Biochemist: The target is an HNH endonuclease signature motif containing protein from Enterococcus, possibly just one domain of it: MDRRGGWNRGKKTGPRKTENRNSLPIGSETVFRGVIHIKTKRGKWEPKHRWLWEQECGPIPDKHIVVFRDGDKNNVVIENLMLVTRHELAILNKKKMLDVPNQYRETAILTGKIMAKSLERGKEIGL

The starting binder is a nanobody, numbered sequentially rather than by an antibody scheme: QVQLQESGGGLVQAGGSLRLSCAASGSISSFARTDWDRQAPGKQRELVATIIWNGDTDYADSVKGRFTISRDNAKNTVYLQMNSLKPEDTAVYYCNASGLRNPYSVAYYWGQGTQVTVSS

Co-folded model of the target and the binder:
């Protein structure tokens, strides 16, 4: 049994392909623009990976995003999630560090975090 | 290093009440989620109640209206108030928590359990 039991965590209760999404029970899932969303209350759908992070790890800090360690947006499990700052993501994108096979993606993200930290240290000491 | 310790279990007659405590050696307010699970002999472990960082709670259907989870940040303790106890509530009750170990990973913490026995 996963940590939240089975009552709202299963993927088999995804929304119907009908237009009546408001009638779906809480915990229903859909895919919107390639990202799994979960119904968390009446009239509210959230990206499942962001919702899962907040359930397990607490509120997402300002200027942070939740990313997939392996790059697979369908692999929504807490072990596959991590935080990056928008600054770190900008570095990763500018240097194309995520243009790697999925098995190296987490290493690339961690390298980008180190680079971001080095740049901030350089600004603090004026080098 | 965070440690969890359950207490408050014991023997009680059906219809009675118990209050379980889960004390943490670190700050309980740093946990994103705290759960109470239970396991009866020969049965699978099941989730009973959850409280998360924003105060939201959730309960298994079998205990809704009878059990209440709460948190006291000043005492670093999460409680499970169990009312209208039934023999089927007999189990070892476990406290579990999760939170950030660092910005890269979640940490999970487990207690050793406390026995609750409800006699008919």
């Amino acid at each position: 049994m996963d940590r939240r039991g089975g009552w709202n965590r299963g993927k088999k209760t995804g929304p119907r392909k009908t237009e009546n999404r408001n009638s779906l029970p809480i915990g229903s899932e859909t895919v919107f623009r390639g990202v799994i969303h979960i119904k968390t209350k009446r009239g509210k759908w959230e990206p499942k990976h962001r919702w899962l992070w907040e359930q397990e790890c607490g509120p997402i800090p300002d200027k942070h995003i939740v990313v997939f360690r392996d790059g697979d947006k369908n692999n929504v499990v807490i072990e596959n999630l991590m935080l990056v700052t928008r600054h770190e993501l900008a570095i990763l994108n500018k240097k194309k560090m995520l243009d790697v096979p999925n098995q190296y993606r987490e290493t690339a993200i961690l390298t980008g975090k180190i680079m971001a930290k080095s740049l901030e240290r350089g600004k603090e000491i004026g080098l | 290093q965070v440690q969890l310790q359950e207490s408050g279990g014991g023997l009680v007659q059906a219809g009675g009440s118990l209050r379980l405590s889960c004390a943490a050696s670190g700050s309980i307010s740093s946990f994103a989620r705290t759960d109470w699970d239970r396991q009866a002999p020969g049965k699978q472990r099941e989730l009973v109640a959850t409280i998360i960082w924003n105060g939201d709670t959730d309960y298994a259907d079998s205990v809704k209206g009878r059990f209440t989870i709460s948190r006291d940040n000043a005492k670093n303790t999460v409680y499970l108030q169990m009312n209208s106890l039934k023999p089927e509530d007999t189990a070892v009750y476990y406290c579990n928590a999760s939170g950030l170990r660092n910005p890269y990973s979640v940490a999970y913490y487990w207690g050793q359990g406390t026995q609750v026995t409800v006699s008919s």

Where does it sit?

Structural biologist: Against the target's helix from Trp53 to Cys57. Binder Arg33 in CDR1 and Ser98 in CDR3 engage target Glu56, while binder Trp53 in CDR2 covers target Gly58 and Pro59. CDR3 also reaches target Arg69, Ile78, Met82, Leu110 and Lys113. Nothing here is measured in a lab: structures and outcomes alike are computed.

Biochemist: Characterise the effect of p.Pro103Glu, in CDR3, on binding.

Structural biologist: Favourable: predicted binding improves. Proline grazed target Trp53 and Leu83; glutamate grazes Leu83 and Lys117. The pose shifts, and binder Tyr104 trades its backbone hydrogen bond with target Arg69 for one with Leu83, so the benefit may be indirect. This becomes the current lead.

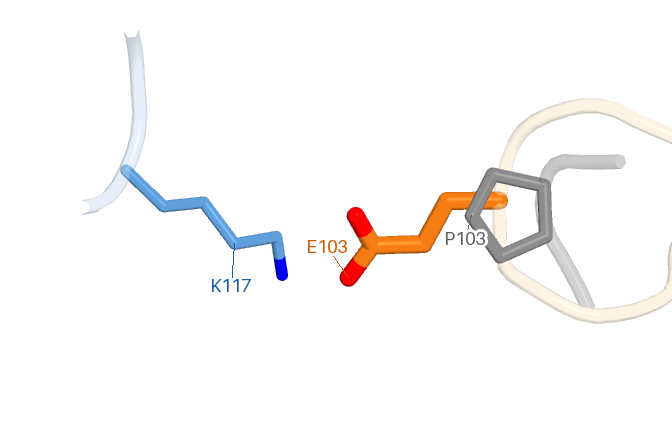
The p.Pro103Glu edit with target Lys117, showing the old side chain in gray, the new in orange and target residues in blue. Only one of the repeated predictions is pictured each time, with dashes for its possible hydrogen bonds; some don't hold up in repeat predictions, and the text doesn't count them.

Biochemist: Suppose we introduce p.Arg33His, p.Asp58Arg, p.Ser105Phe and p.Val106Tyr. What happens?

Structural biologist: Binding would probably weaken sharply, and no reliable pose emerges. Binder Asp58 in CDR2 had a salt bridge with target Lys41, which arginine could repel. The aromatics might crowd target Arg69, Cys57 and Ile78, but no edit is isolated.

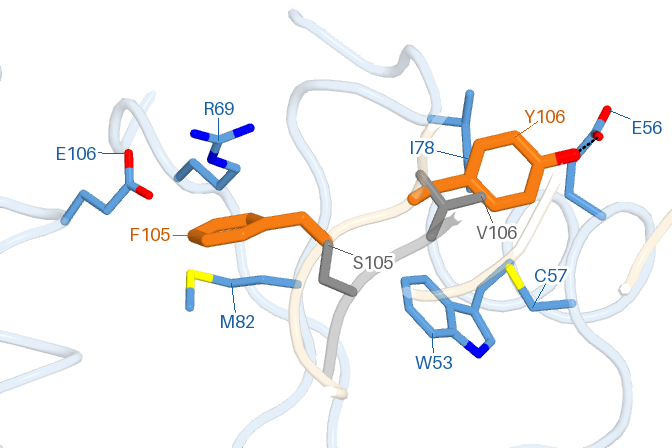
The p.Val106Tyr and p.Ser105Phe edits with target Cys57, Arg69 and Ile78.

Biochemist: Before I order p.Val106Pro, does it hurt binding?

Structural biologist: No, it is predicted to be essentially neutral. Proline keeps valine's packing against target Cys57 and Ile78 and adds target Trp53, while binder Ser98 loses a hydrogen bond to target Glu56. Either compact, nonpolar residue seems to fit. The current lead stays.

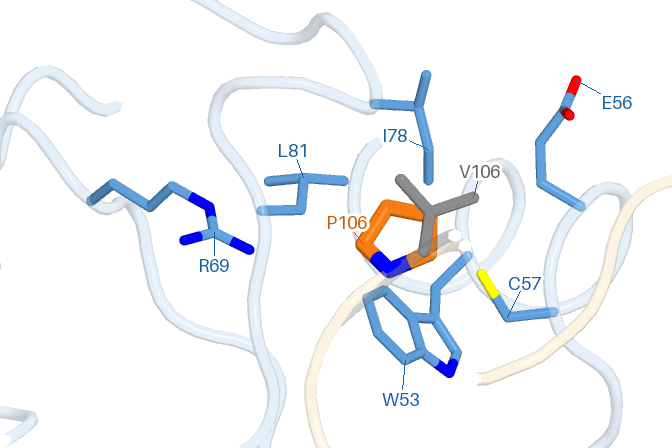
The p.Val106Pro edit with target Trp53, Cys57 and Ile78.

Biochemist: Does it bind better with p.Ile52Leu, p.Asp58Trp, p.Ser98Thr and p.Val106Thr?

Structural biologist: No, far worse in the prediction, with no dependable pose. Tryptophan cannot keep the salt bridge to target Lys41, and threonine at binder 106 brings a hydroxyl to a nonpolar contact. Branching at binder 98 might also disturb its bonds to target Glu56.

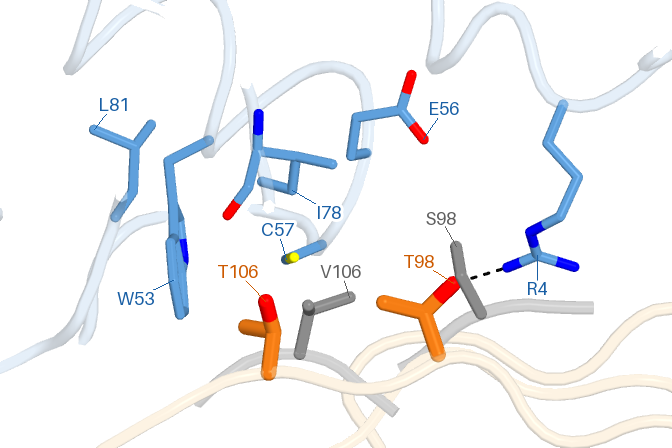
The p.Val106Thr and p.Ser98Thr edits with target Glu56, Cys57 and Ile78.

Biochemist: Characterise p.Leu100Arg, p.Tyr104Leu and p.Val106Ile together.

Structural biologist: Neutral: predicted binding is about the same, so none is kept. The pose shifts, yet arginine still lies against target Trp53 and isoleucine against Cys57 and Ile78. Leucine loses target Leu83 but retains Met82, Leu110 and Lys113, suggesting that this patch needn't have an aromatic partner.

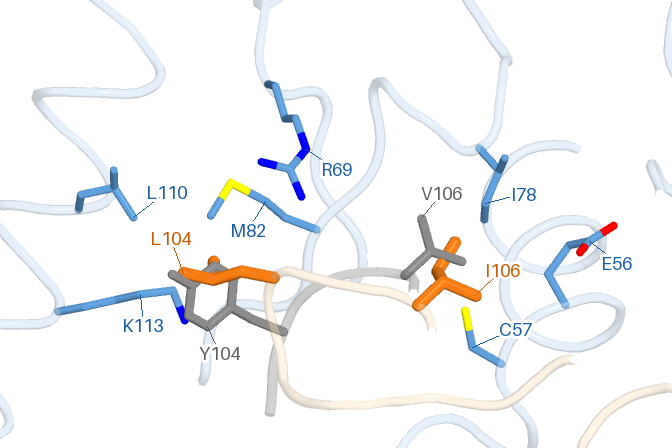
The p.Tyr104Leu and p.Val106Ile edits with target Cys57, Ile78, Met82 and Leu110.

Biochemist: And if we introduce p.Tyr104Arg?

Structural biologist: Binding would probably weaken. In a shifted pose, arginine makes a backbone hydrogen bond to target Arg69 but loses all of tyrosine's packing. Leucine kept most of it, so I infer that a charged side chain suits this greasy patch beside target Lys113 poorly.

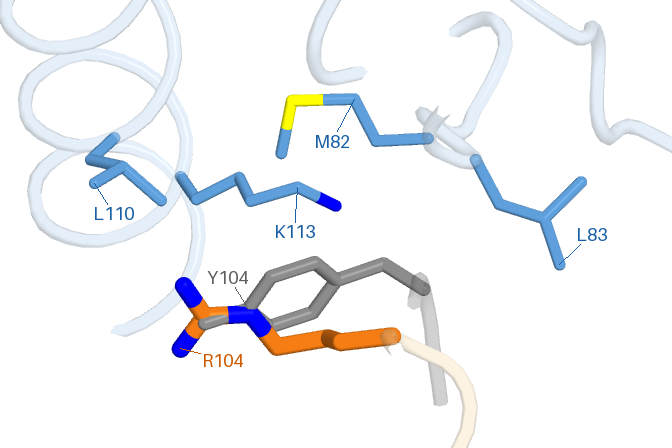
The p.Tyr104Arg edit with target Met82, Leu83, Leu110 and Lys113.

Biochemist: Would p.Phe31Leu, p.Gly99Arg, p.Asn102Asp and p.Val106Pro hurt binding?

Structural biologist: No, they are predicted to help, and all enter the current lead. Binder 31 has no lasting contact, 99 and 102 only graze the target, and proline keeps target Cys57 and Ile78. Binder Arg33 and Ile52 now pack against target Gln55, though binder Tyr104 loses target Leu83. Proline alone was neutral, so the gain seems to need some of its companions.

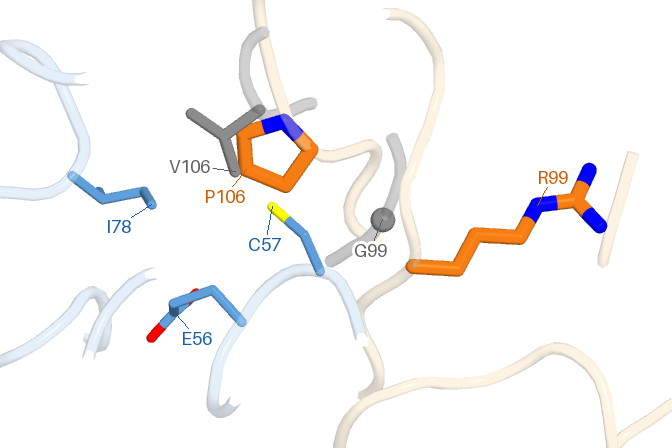
The p.Val106Pro and p.Gly99Arg edits with target Glu56, Cys57 and Ile78.

Biochemist: Is binding better with p.Asp35Tyr, p.Ser98Ala, p.Glu103Trp and p.Tyr108Arg?

Structural biologist: No, it is predicted to be far worse, without a credible pose. In the current lead, binder Glu103 bonds to target His64 and Leu83 and forms a salt bridge with Lys113, while binder Ser98 and Tyr108 hydrogen-bond to target Glu56. Replacing all three may cost too many polar contacts.

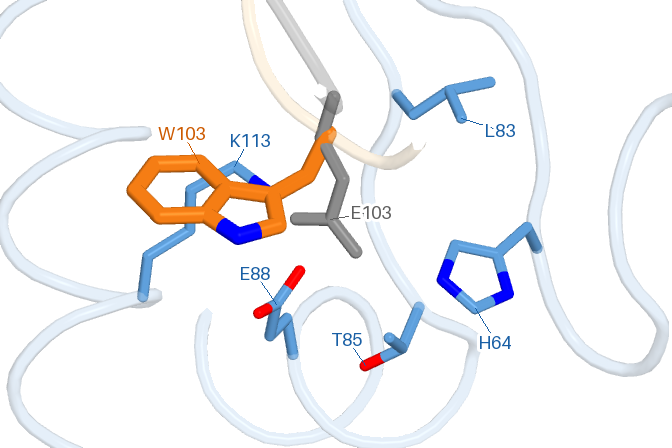
The p.Glu103Trp edit with target His64, Leu83, Glu88 and Lys113.

Biochemist: Characterise p.Leu31Phe, p.Leu100Pro, p.Glu103Pro and p.Ser105Gly.

Structural biologist: Neutral: modelled binding barely changes, and the current lead stands. Binder Pro100 keeps target Cys57 but loses target Trp53. Binder Pro103 gives up the salt bridge, yet retains the backbone bond to target Leu83 and packs against Met82 and Lys113. The charge therefore looks dispensable in this combination.

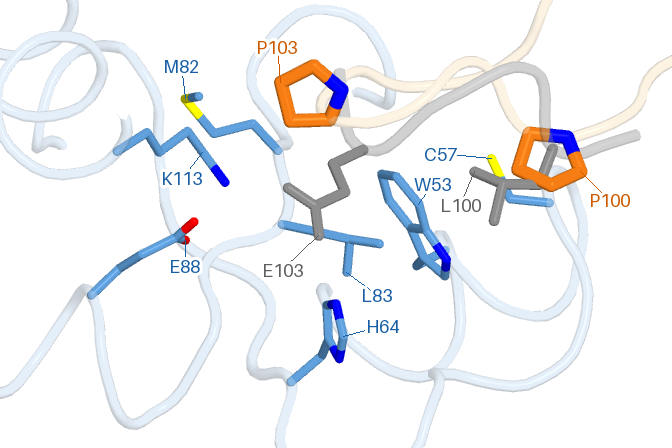
The p.Glu103Pro and p.Leu100Pro edits with target Trp53, Cys57, Leu83 and Lys113.

Biochemist: Suppose we introduce only p.Arg33Trp.

Structural biologist: Binding would likely weaken greatly, and the pose becomes uncertain. Arginine packed against target Gln55 here, and paired with Glu56 in the starting design. A rigid, uncharged ring probably fits this polar spot badly.

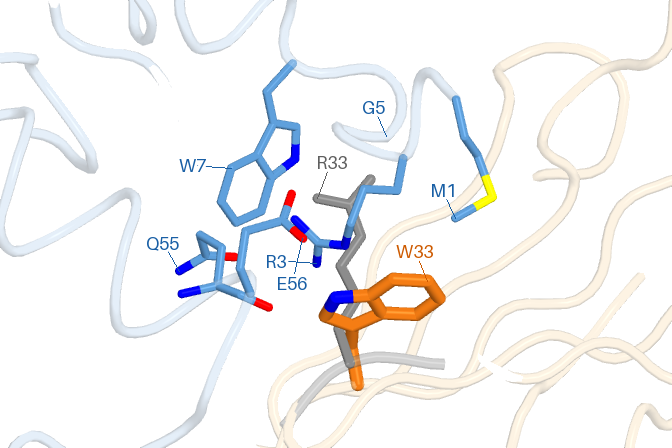
The p.Arg33Trp edit with target Trp7, Gln55 and Glu56.

Biochemist: Before I order p.Glu103Leu, does it hurt?

Structural biologist: Yes, predicted binding suffers. The pose moves, and leucine holds none of glutamate's contacts with target His64, Leu83 or Lys113. Since proline was tolerated among other edits, losing the loop's placement against target Leu83 may matter more than losing the charge.

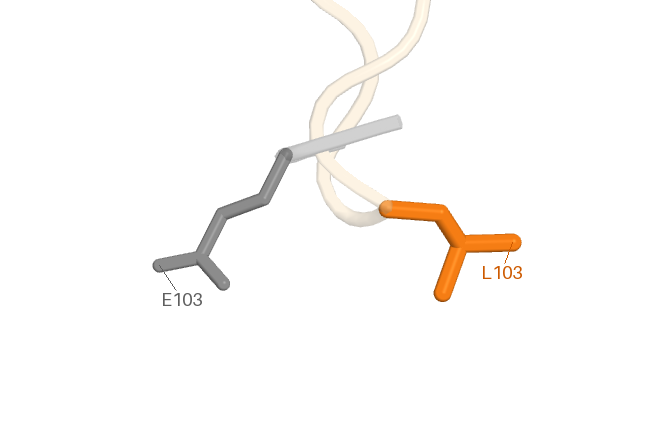
The p.Glu103Leu edit, with the old binder laid onto the new pose.

Biochemist: Does it bind better with p.Asp35Ser, p.Thr50Arg, p.Leu100Pro and p.Tyr108His?

Structural biologist: Yes, better by prediction, and this is now the current lead. Binder Arg50 in CDR2 newly brushes target Trp51 and Gln55, proline rests on target Cys57, and histidine preserves the hydrogen bond to target Glu56. Binder Arg33 and Ser98 engage that glutamate more closely, which may explain the gain, though no single edit can claim it.

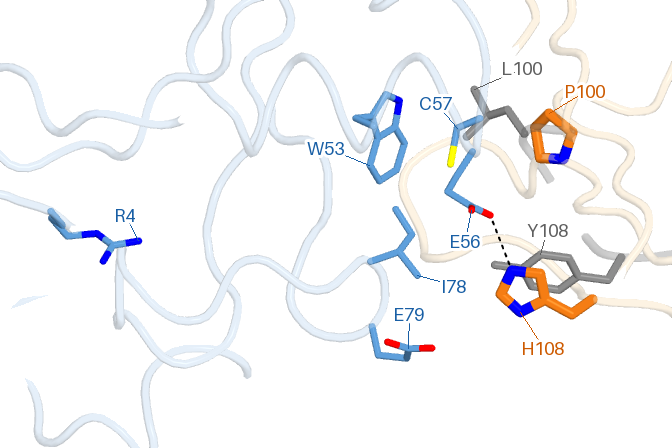
The p.Tyr108His and p.Leu100Pro edits with target Trp53, Glu56 and Cys57.

Biochemist: Characterise p.Arg33Lys, p.Thr57Arg, p.Asp58Leu and p.Glu103Asp.

Structural biologist: Strongly unfavourable: predicted binding drops a long way. Lysine preserves the salt bridge with target Glu56, but binder 57 and 58 both lose target Lys41. Aspartate, shorter than glutamate, only grazes target Lys113 and loses His64 and Leu83. Keeping the charge apparently does not keep the contacts.

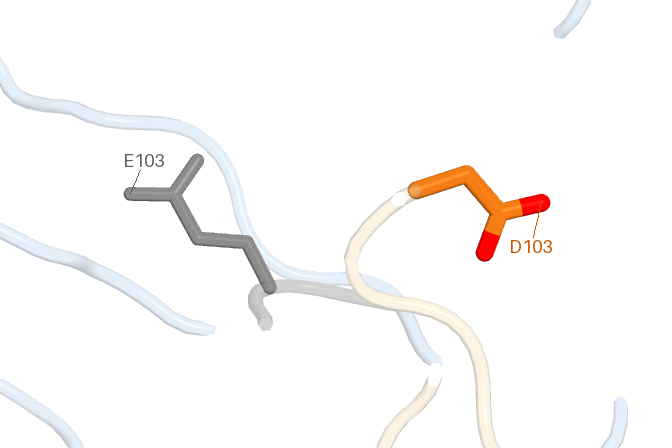
The p.Glu103Asp edit, with the old binder laid onto the new pose.

Biochemist: What would p.Ser35Asp, p.Ser105Gly and p.His108Tyr do?

Structural biologist: Binding would likely improve, and they join the current lead. Binder 35 still has no stable contact, and tyrosine bonds to target Glu56 as histidine did. The pose shifts: binder Tyr104 regains its backbone bond to target Arg69, and binder Pro106 packs against target Glu56. Glycine may let the loop settle, but it isn't tested alone.

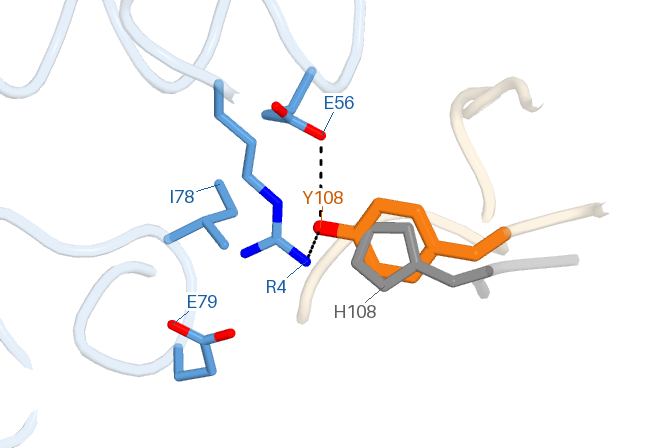
The p.His108Tyr edit with target Arg4, Glu56, Ile78 and Glu79.

Biochemist: Does p.Gly105Glu hurt binding?

Structural biologist: Yes, binding is predicted to suffer. Glycine grazed target Trp53 and Cys57; glutamate grazes Trp53 and Arg69 without forming a salt bridge. Those contacts don't explain the loss, although the loop may prefer a small residue here.

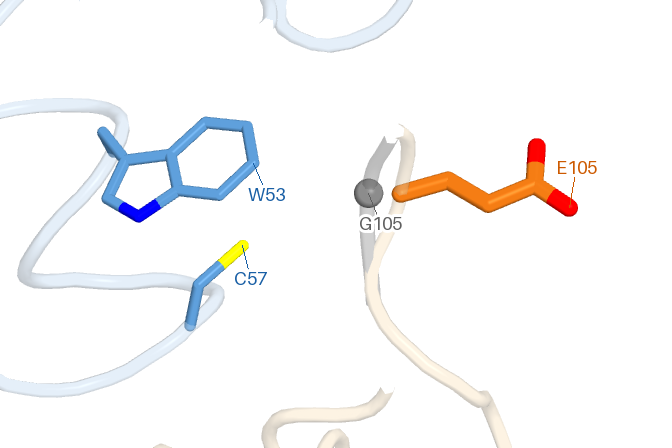
The p.Gly105Glu edit with target Trp53 and Cys57.

Biochemist: Is it better with p.Arg33Asn, p.Ile52Tyr, p.Asp58Thr and p.Glu103Val?

Structural biologist: No, far worse in the model, with no trustworthy pose. Asparagine and valine cannot keep the salt bridges to target Glu56 and Lys113, and tyrosine adds bulk where isoleucine lay against target Gln55. Any of these could contribute.

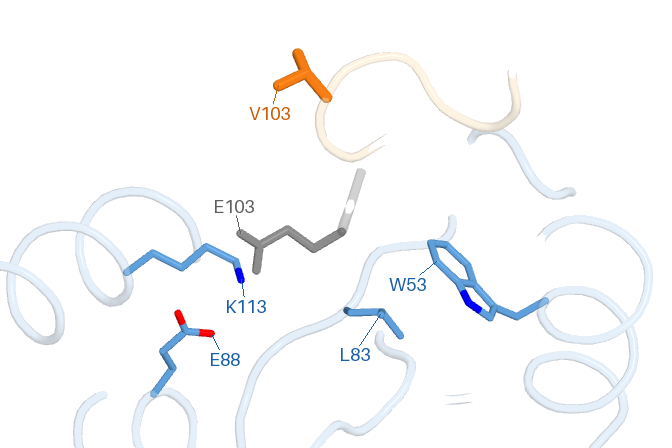
The p.Glu103Val edit, laid onto the earlier design's pose, with target Leu83, Glu88 and Lys113.

Biochemist: Characterise p.Asp58Glu, p.Ser98Gly, p.Asp102Gln and p.Gly105Arg.

Structural biologist: Very unfavourable: predicted binding falls steeply. Binder 58 and 102 remain peripheral, but glycine at 98 loses the hydrogen bond to target Glu56's backbone. Arginine packs against target Ile78 and Glu79 while approaching the like-charged Arg69, whose bond to binder Tyr104 disappears. The added packing seems not to compensate.

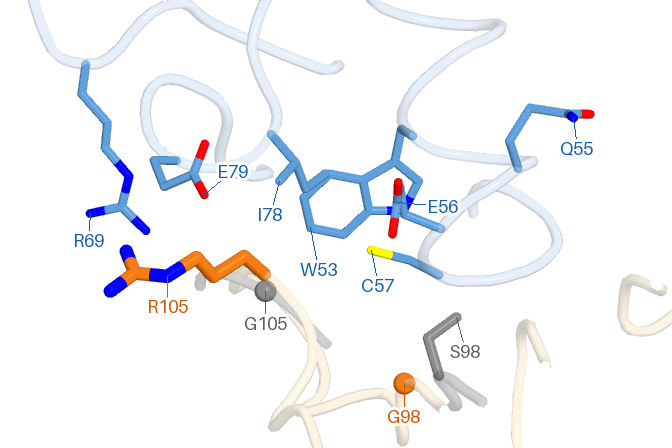
The p.Gly105Arg and p.Ser98Gly edits with target Glu56, Arg69, Ile78 and Glu79.

Biochemist: Suppose we introduce p.Arg50Lys, p.Asp58Tyr, p.Pro100Leu and p.Pro106Val.

Structural biologist: Binding would probably weaken greatly, even though lysine gains a hydrogen bond to target Gln55 and leucine regains target Trp53. The pose shifts, valine loses proline's contact with target Glu56, and binder Thr57 loses its backbone bond to target Lys41. Leucine and valine both served in earlier leads, so context or the CDR2 edits may be responsible.

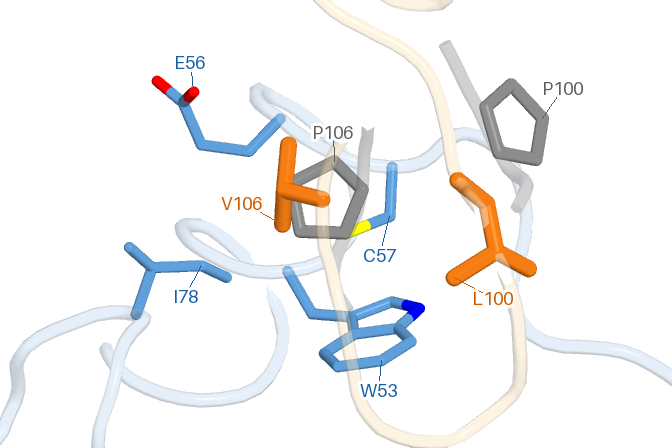
The p.Pro106Val and p.Pro100Leu edits with target Trp53, Glu56, Cys57 and Ile78.

Biochemist: Which design comes out best?

Structural biologist: The lead from round fourteen, predicted to bind far better than the start, with a confidently modelled interface. It carries p.Phe31Leu, p.Thr50Arg, p.Gly99Arg, p.Leu100Pro, p.Asn102Asp, p.Pro103Glu, p.Ser105Gly and p.Val106Pro: QVQLQESGGGLVQAGGSLRLSCAASGSISSLARTDWDRQAPGKQRELVARIIWNGDTDYADSVKGRFTISRDNAKNTVYLQMNSLKPEDTAVYYCNASRPRDEYGPAYYWGQGTQVTVSS

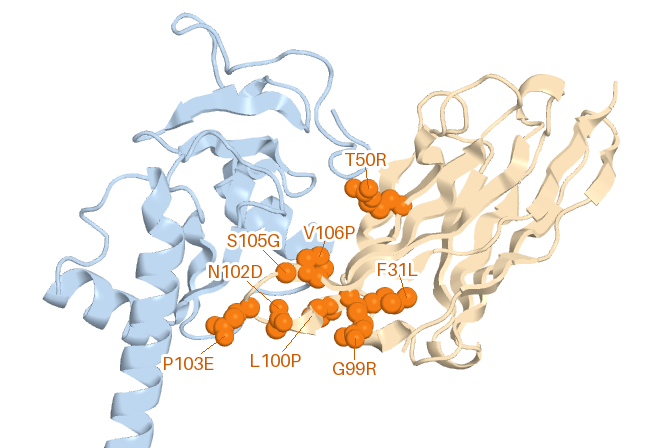
The whole final complex, with the target pale blue, the binder pale orange and side chains that differ from the start as orange spheres.

Biochemist: So what does this target want from a binder?

Structural biologist: The predictions favour surrounding target Glu56 with a positive charge at binder 33 and hydrogen-bond donors at 98 and 108. Around target Cys57 and Ile78, they favour compact nonpolar residues, here prolines at binder 100 and 106, with something small at 105. Binder 104 should be hydrophobic for target Met82 and Leu110. Glutamate suits binder 103, pairing with target Lys113 while its backbone bonds to Leu83. In CDR2, binder Ile52 and Trp53 cover target Gln55, Gly58 and Pro59, while binder Asp56 and Thr57 hold target Arg42 and Lys41.

On single-edit evidence, the predictions argue against tryptophan at binder 33, leucine at 103, arginine at 104 and glutamate at 105. Every design replacing binder Asp58 or Ser98 also fared far worse, but always with other edits, so keeping those two is a precaution.